Single edits to a minibinder against a DUF2787 domain-containing protein

The binder covers a helical stretch of the target, acidic at one end, hydrophobic in the middle and basic at the other, along with neighbouring strand and loop residues. The target is a DUF2787 domain-containing protein from Gammaproteobacteria, and the binder is a 65-residue minibinder that meets it mainly through helices 2 and 4.

Target sequence: MNSVITRYECISLSQNLQSYISALIDLAAVPEHAERIALNFRHSAYHANKKGPHPLEVHLTRLDNSQVWKITTMTSFAFPDDSSSELEVELYFNFNHQWFYQPDIDRCELNRPEVIDLFHSWQRALLKVFRTGGFDSFAISTINRSAQTTA

Starting binder: MSLAEILRKSYKTELELFSAILQFMKSLSEEEAREFFEEVRREFKKNNPKFWKRYSKYLEARFDP

Predicted structure:
Amino acid sequence: MNSVITRYECISLSQNLQSYISALIDLAAVPEHAERIALNFRHSAYHANKKGPHPLEVHLTRLDNSQVWKITTMTSFAFPDDSSSELEVELYFNFNHQWFYQPDIDRCELNRPEVIDLFHSWQRALLKVFRTGGFDSFAISTINRSAQTTA
Amino acid sequence: MSLAEILRKSYKTELELFSAILQFMKSLSEEEAREFFEEVRREFKKNNPKFWKRYSKYLEARFDP
């Protein structure tokens, strides 16, 4: 069974969100040698009518050769206005580098109280989407790292 | 001048304003917080619709079960 780390310095993931994500990793049958994955969650009608849950992308890295995953980023996307044909980043939380980004705001530290407040409010809204089955399309991609290192 | 108007005019950044409104709502009973949220809705839909469009769902999530 896969599990997801919930404690990220200044931010804690809810146990319910961890459970939803870990269950989807289990269902996807991720190869044992995969070290990095991206999860993509969508509400298929959002692209057509700009209503309903916004697309969510979650990046995770496997710890060692275990079944334990660490979230590196969480990203929400949105159309910036009714006339736009292109999705843009709405919210970007980077747990690896400990920073936050939102349109019209330069990146800032994750540990700012107002960023922590926003994450918890966003997570509460997100849990409602998971609980009510609001995402109707899911994709998992593996990233087979060969040549690139972070050091 | 209403408290919502005072908060809107005391703003430093949108994110700090969001946090201030959220923290004030958390200090209230659920009934009081709902009344205040409606005051915020009226004030911000009129006078800062960009803020309202961006943050209202995260303020409203306070009332989700």

Nothing here is measured: all structures and effects on binding are a model's predictions. Each variant is compared with the template, the best design so far, from which it is built. Target residues are marked as such, and all others belong to the binder.

1. The D64E variant is built from the starting design and is predicted to bind neither more strongly nor more weakly. D64, in the C-terminal loop, hydrogen-bonds through its backbone to target R124, and both packs against and forms a salt bridge with target K128. Glutamate keeps all this and reaches target R131 for a further salt bridge, with no evident benefit. The starting design remains the template.

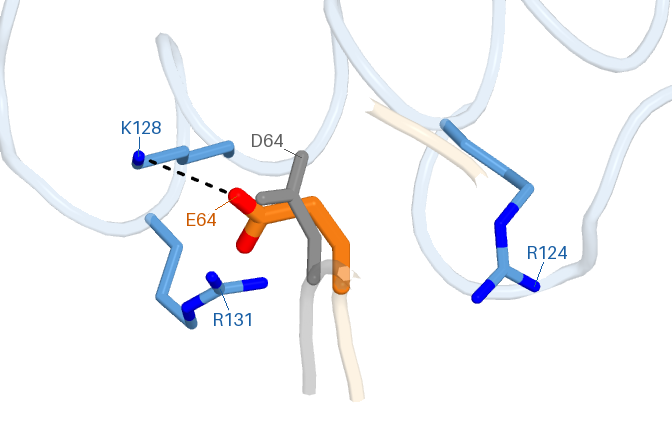
D64E beside target R124, K128 and R131, with the old side chain in gray, the new one in orange and target residues in blue. These views use one predicted model apiece and draw its polar contacts as dashes; the text counts only contacts that most of the models share.

2. Given L15M, predicted binding drops. L15, on helix 2, lies against target E114, V115 and L118. Methionine keeps these neighbours and adds target F100, so lost contacts do not explain the result. A longer, more flexible side chain may cost more to hold in place. The edit is discarded.

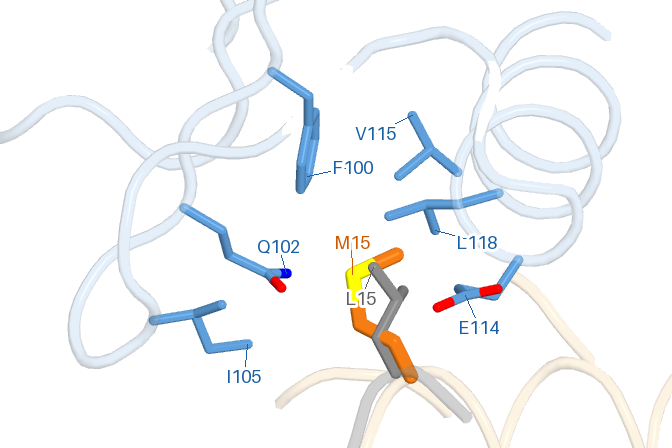
L15M among target F100, Q102, I105, E114, V115 and L118.

3. With K57N in place, the binder is predicted to outbind the template. K57, on helix 4, forms a hydrogen bond with target H54 and a salt bridge with target E90. Asparagine makes no lasting contact, while the adjacent Y58 gains packing against target A125. The lysine's polar contacts may not repay the cost of ordering and desolvating it, or a shorter neighbour may let Y58 settle better. K57N is carried forward.

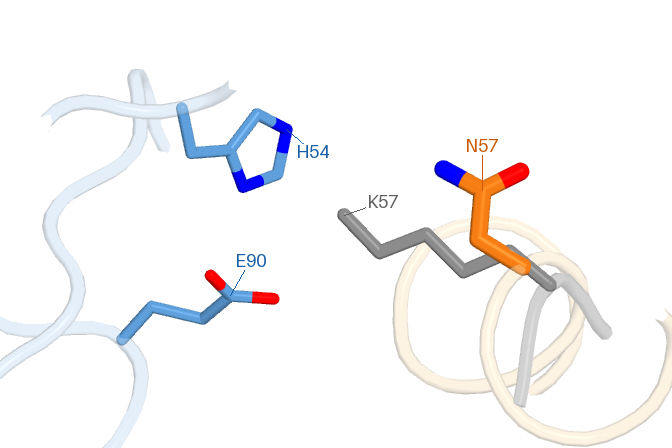
K57N with target H54 and E90.

4. Variant Y58F behaves in the model as a compromised binder. Y58, on helix 4, hydrogen-bonds to target E90 and nestles among target E90, L91, L118, S121, W122 and A125. Phenylalanine retains only target L91, L118 and W122. Since the two side chains differ by just a hydroxyl, its bond to the carboxylate probably both contributes directly and positions the ring. Tyrosine stays.

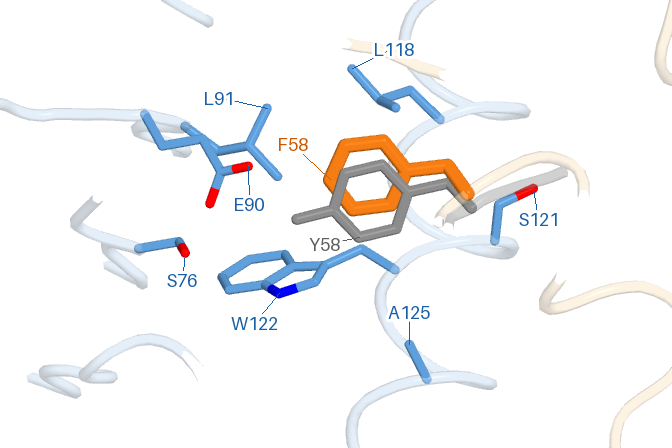
Y58F surrounded by target S76, E90, L91, L118, S121, W122 and A125.

5. The S19N variant, built from the K57N template, is by far the weaker binder in the prediction. S19, on helix 2, sits against target E114 and D117 and hydrogen-bonds to the latter. Asparagine keeps the bond, but neither it nor F18 now packs against target D117. The helices may approach too closely here for a larger side chain. Serine is kept.

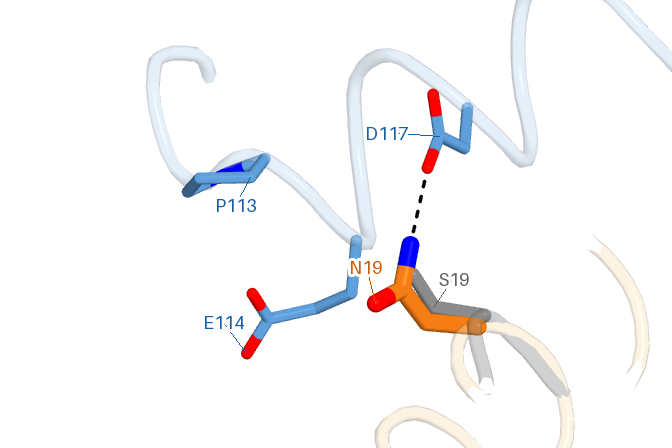
S19N near target P113, E114 and D117.

6. Given L15V, computed binding rises. In this template leucine touches target I105, E114, V115 and L118, whereas valine touches target F100, E114 and L118. Elsewhere, T13 meets target I105 and F18 meets target S121, while R54 loses its hydrogen bond to the backbone of target P103 and Y58 its packing against target S121. Taken with methionine, this suggests that a compact hydrophobic residue seats helix 2 better. The template becomes L15V+K57N.

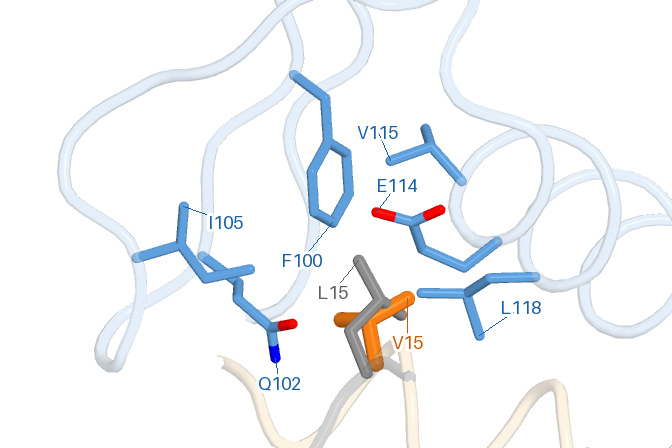
L15V among target F100, Q102, I105, E114, V115 and L118.

7. With R62E in place, the modelled binder falls far short of the template. R62, on helix 4, only grazes target R124. Glutamate forms a salt bridge with that arginine and a hydrogen bond with target S121. These look favorable and leave the loss unexplained, although drawing a carboxylate out of water can cost more than its new bonds return. The edit is not kept.

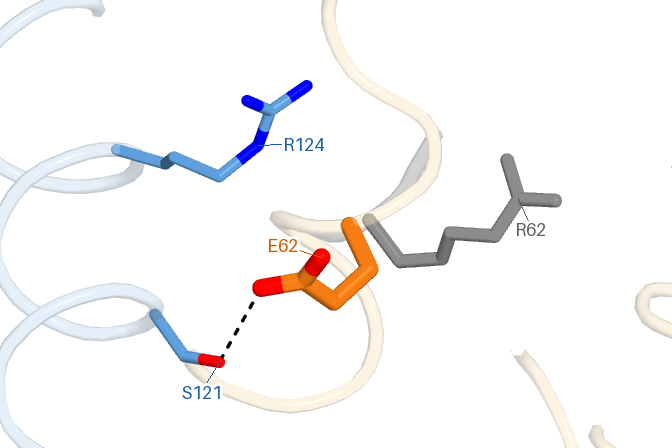
R62E with target S121 and R124.

8. Variant Q23G is predicted to be a severely compromised binder. Q23, on helix 2, hydrogen-bonds to target D117. Glycine loses that bond, and F18 also loses contact with the aspartate, although V15 gains target Q102 and V115. A weaker hold on target D117 is a likely cause, perhaps compounded by glycine's tendency to loosen helices. Glutamine stays.

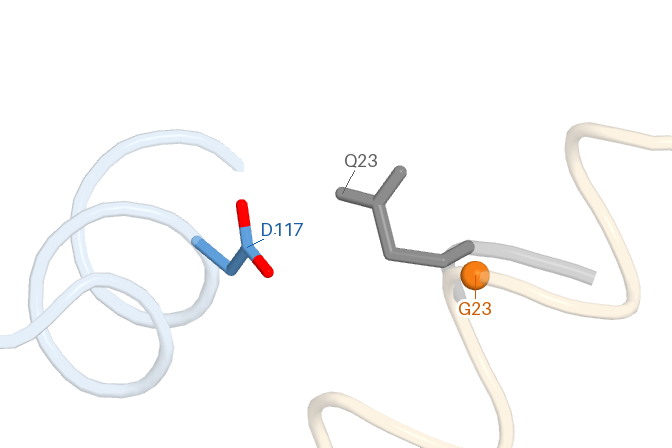
Q23G with target D117.

9. The E14Q variant is a much weaker binder than the template in the model. E14, on helix 2, rests against target D104 despite their like charges. Glutamine removes the apparent repulsion but has no stable contact with the target. T13 leaves target I105, V15 leaves target F100, and K53 loses a salt bridge to target D82. These losses may outweigh the restored bond from R54 to the backbone of target P103. The template is unchanged.

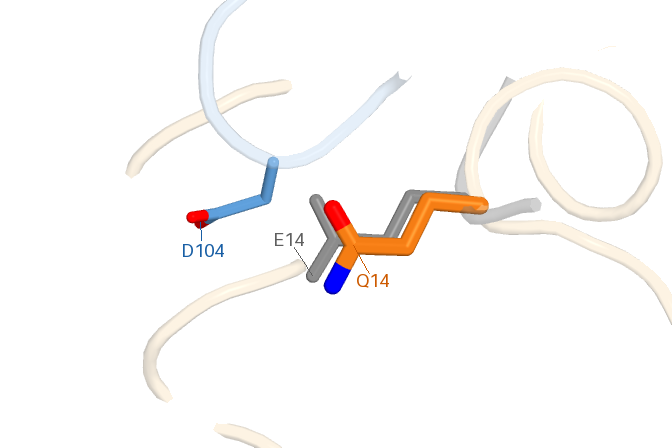
E14Q beside target D104.

10. Given E14K, predicted binding drops sharply. Lysine turns the like-charge pairing with target D104 into a salt bridge, yet T13 again parts from target I105 and V15 from target F100. As with glutamine, the packing around the start of helix 2 may matter more than the local charge match. The edit is discarded.

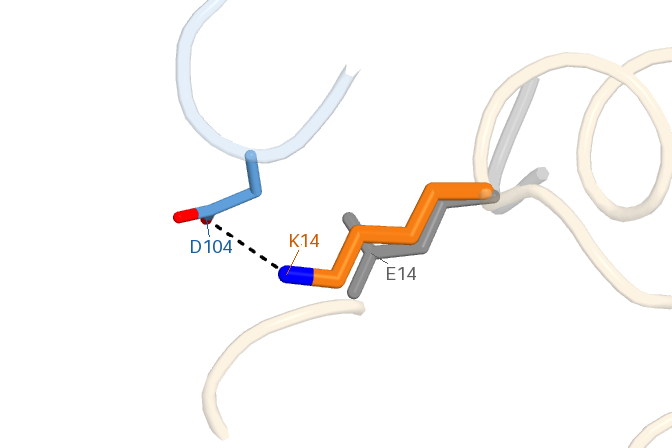
E14K beside target D104.

11. With L22F in place, the binder is expected to roughly match the template. L22, on helix 2, leans on target D117, and phenylalanine does the same, while Q23 adds packing against that aspartate. The ring finds no new partner, which suggests an edge position with spare room but little to gain. The template keeps leucine.

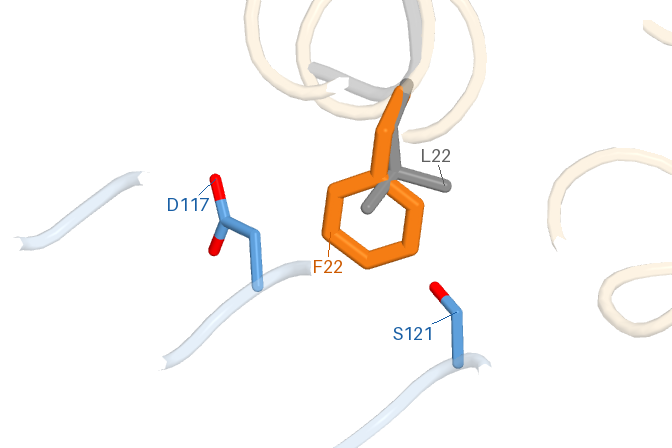
L22F near target D117 and S121.

12. Variant D64E, now made on L15V+K57N, behaves in the model as a badly compromised binder. As before, glutamate keeps the contacts with target R124 and K128 and adds a salt bridge to target R131. This time F18 loses target D117, while V15 gains target Q102 and V115, hinting at a shift of the whole binder. An edit that is neutral on one template can be costly on another. It is not kept.

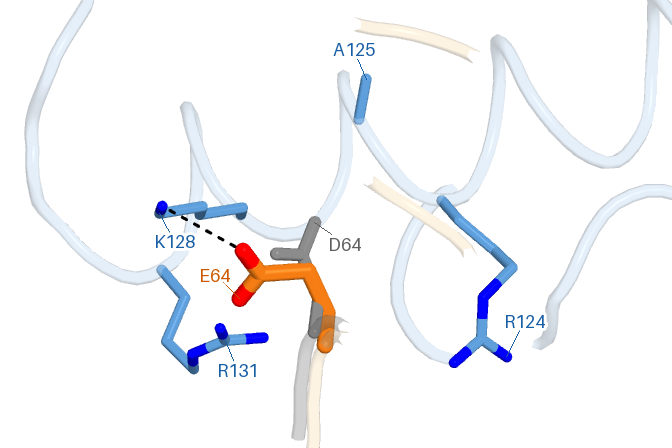
D64E with target R124, A125, K128 and R131.

13. The Q23R variant is predicted to be far weaker than the template. Arginine replaces glutamine's hydrogen bond to target D117 with a salt bridge. As with glycine, F18 loses target D117 and V15 gains target V115. Both removing and enlarging this side chain are costly, so glutamine's particular reach may matter more than charge. Q23 is retained.

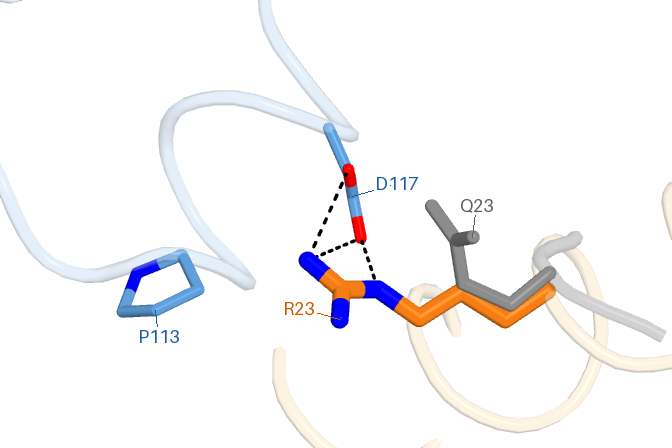
Q23R near target P113 and D117.

14. Given E16K, modelled binding falls steeply. E16, on helix 2, lies against the like-charged target E114. Lysine still touches that glutamate but forms no salt bridge. Meanwhile F18 loses target D117 and Y58 loses target L118, though V15 gains target V115. The reversal seems to disturb packing on both helices without earning an ion pair. The template stands.

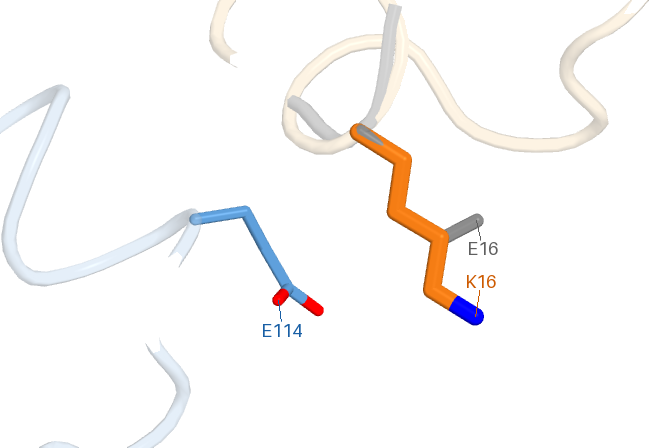
E16K beside target E114.

15. With E14R in place, the binder is predicted to underperform the template by a wide margin. Arginine forms a salt bridge with target D104, and R54 regains its bond to the backbone of target P103. Once more, T13 loses target I105 and V15 loses target F100. These losses are shared by all three replacements of E14, making them a plausible, though unproven, cause. Glutamate stays.

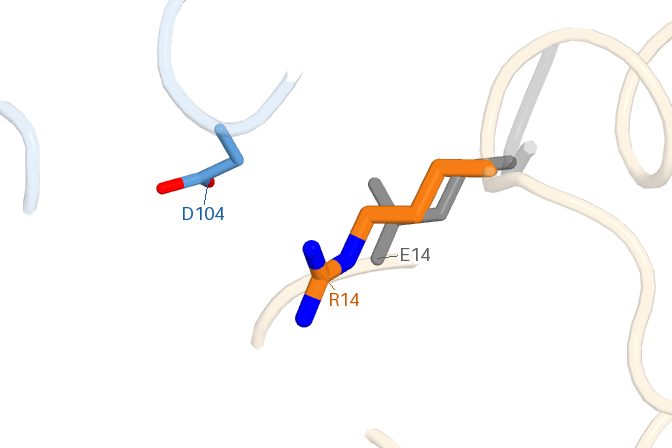
E14R beside target D104.

16. Variant D64L behaves in the model as an improved binder. Leucine gives up the salt bridge to target K128 but still packs against it and keeps the backbone bond to target R124. Y58 gains a backbone hydrogen bond to target S121, while packing is lost between F18 and target S121 and between A61 and target R124. Lysine has a long nonpolar stem, and covering it may be worth more than an exposed ion pair, consistent with glutamate's failure to help. The template becomes L15V+K57N+D64L.

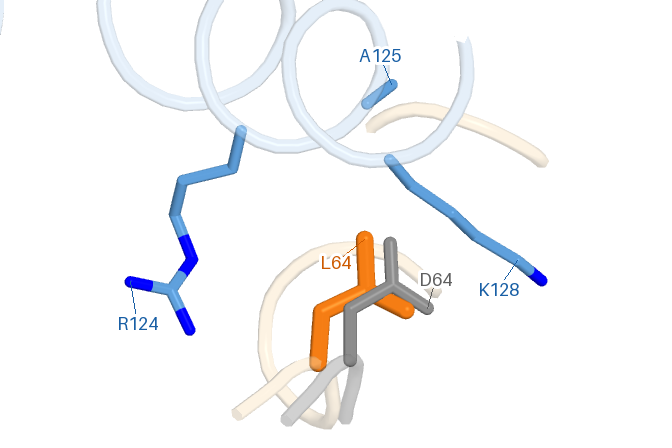
D64L with target R124, A125 and K128.

17. The F18Y variant, built from this new template, is computed to be much the weaker binder. F18, on helix 2, rests on target D117 and L118. The tyrosine variant cannot be placed on the target with confidence, so its contacts offer no explanation. Crowding by the added hydroxyl is only a guess. Phenylalanine is kept.

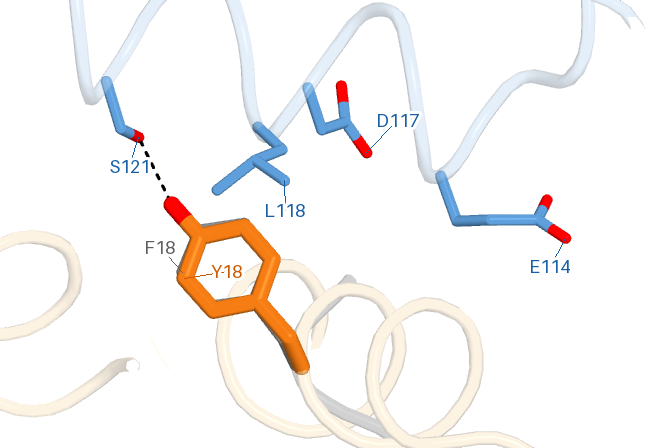
F18Y with target E114, D117, L118 and S121.

18. Given A61S, predicted binding drops a long way. A61, on helix 4, hydrogen-bonds through its backbone to target R124. Serine keeps this, bonds to the backbone of target S121 and touches target A125. V15 and F18 gain some packing, but Y58 loses its backbone bond to target S121, and E14 comes close to the like-charged target D104. The hydroxyl may upset a close fit between helices. Alanine stays.

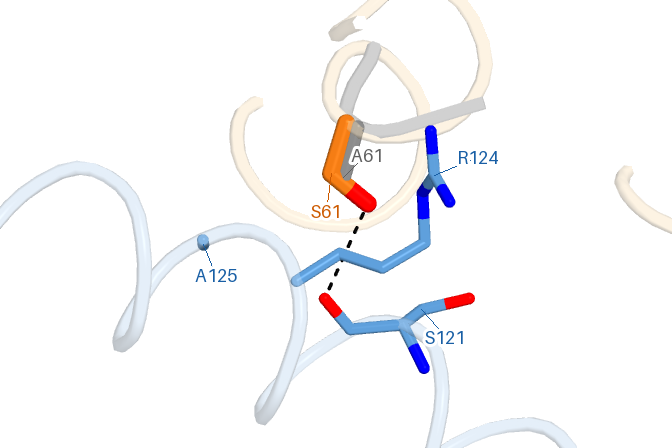
A61S near target S121, R124 and A125.

19. With Y58W in place, the binder is predicted to trail the template badly. Tryptophan still packs against target E90, L91, L118 and W122, but loses the hydrogen bond to target E90 and all contact with target S121 and A125. F18 also trades target D117 for target S121, and E14 nears target D104. Together with Y58F, this suggests that the site needs tyrosine's shape and hydroxyl as well as an aromatic ring. The edit is discarded.

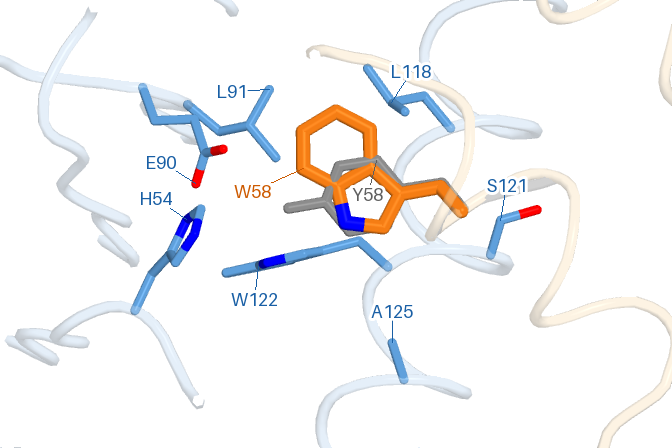
Y58W surrounded by target H54, E90, L91, L118, S121, W122 and A125.

The best design overall is L15V+K57N+D64L. It is predicted to bind far better than the starting design, and its interface is modelled with confidence.

Final binder: MSLAEILRKSYKTEVELFSAILQFMKSLSEEEAREFFEEVRREFKKNNPKFWKRYSNYLEARFLP

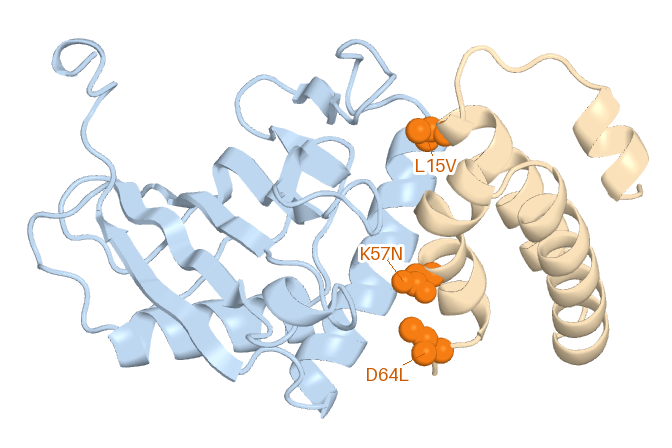
The whole final complex, with the target in pale blue, the binder in pale orange and the side chains changed by L15V+K57N+D64L as orange spheres.

Against this target, the predictions favor a binder that holds the central target L118 with both helices. On helix 4, position 58 is best as tyrosine, with its ring against target L91, L118 and W122 and its hydroxyl bonded to target E90. Alanine is preferred to serine at 61, and asparagine to lysine at 57. K50 and R54 pair with target D104, and Y55 bonds to target Q102, though no variant tests these positions.

On helix 2, the predictions favor compact, hydrophobic valine at 15, phenylalanine at 18, and the neutral hydrogen-bond donors S19 and Q23 facing target D117. Position 22 accepts leucine or phenylalanine. Glutamates at 14 and 16 fare better than every replacement tried, despite their acidic neighbours on the target. In the C-terminal loop, leucine at 64 suits target K128 better than either acidic residue.

The predictions argue against lengthening residue 15, enlarging 19, or exchanging the aromatic rings at 18 and 58. Loss of the contact between F18 and target D117 is a recurring warning sign. They also argue against choosing edits by charge matching alone: new salt bridges from positions 14, 23, 62 and 64 never improve predicted binding, whereas two of the three retained edits give one up.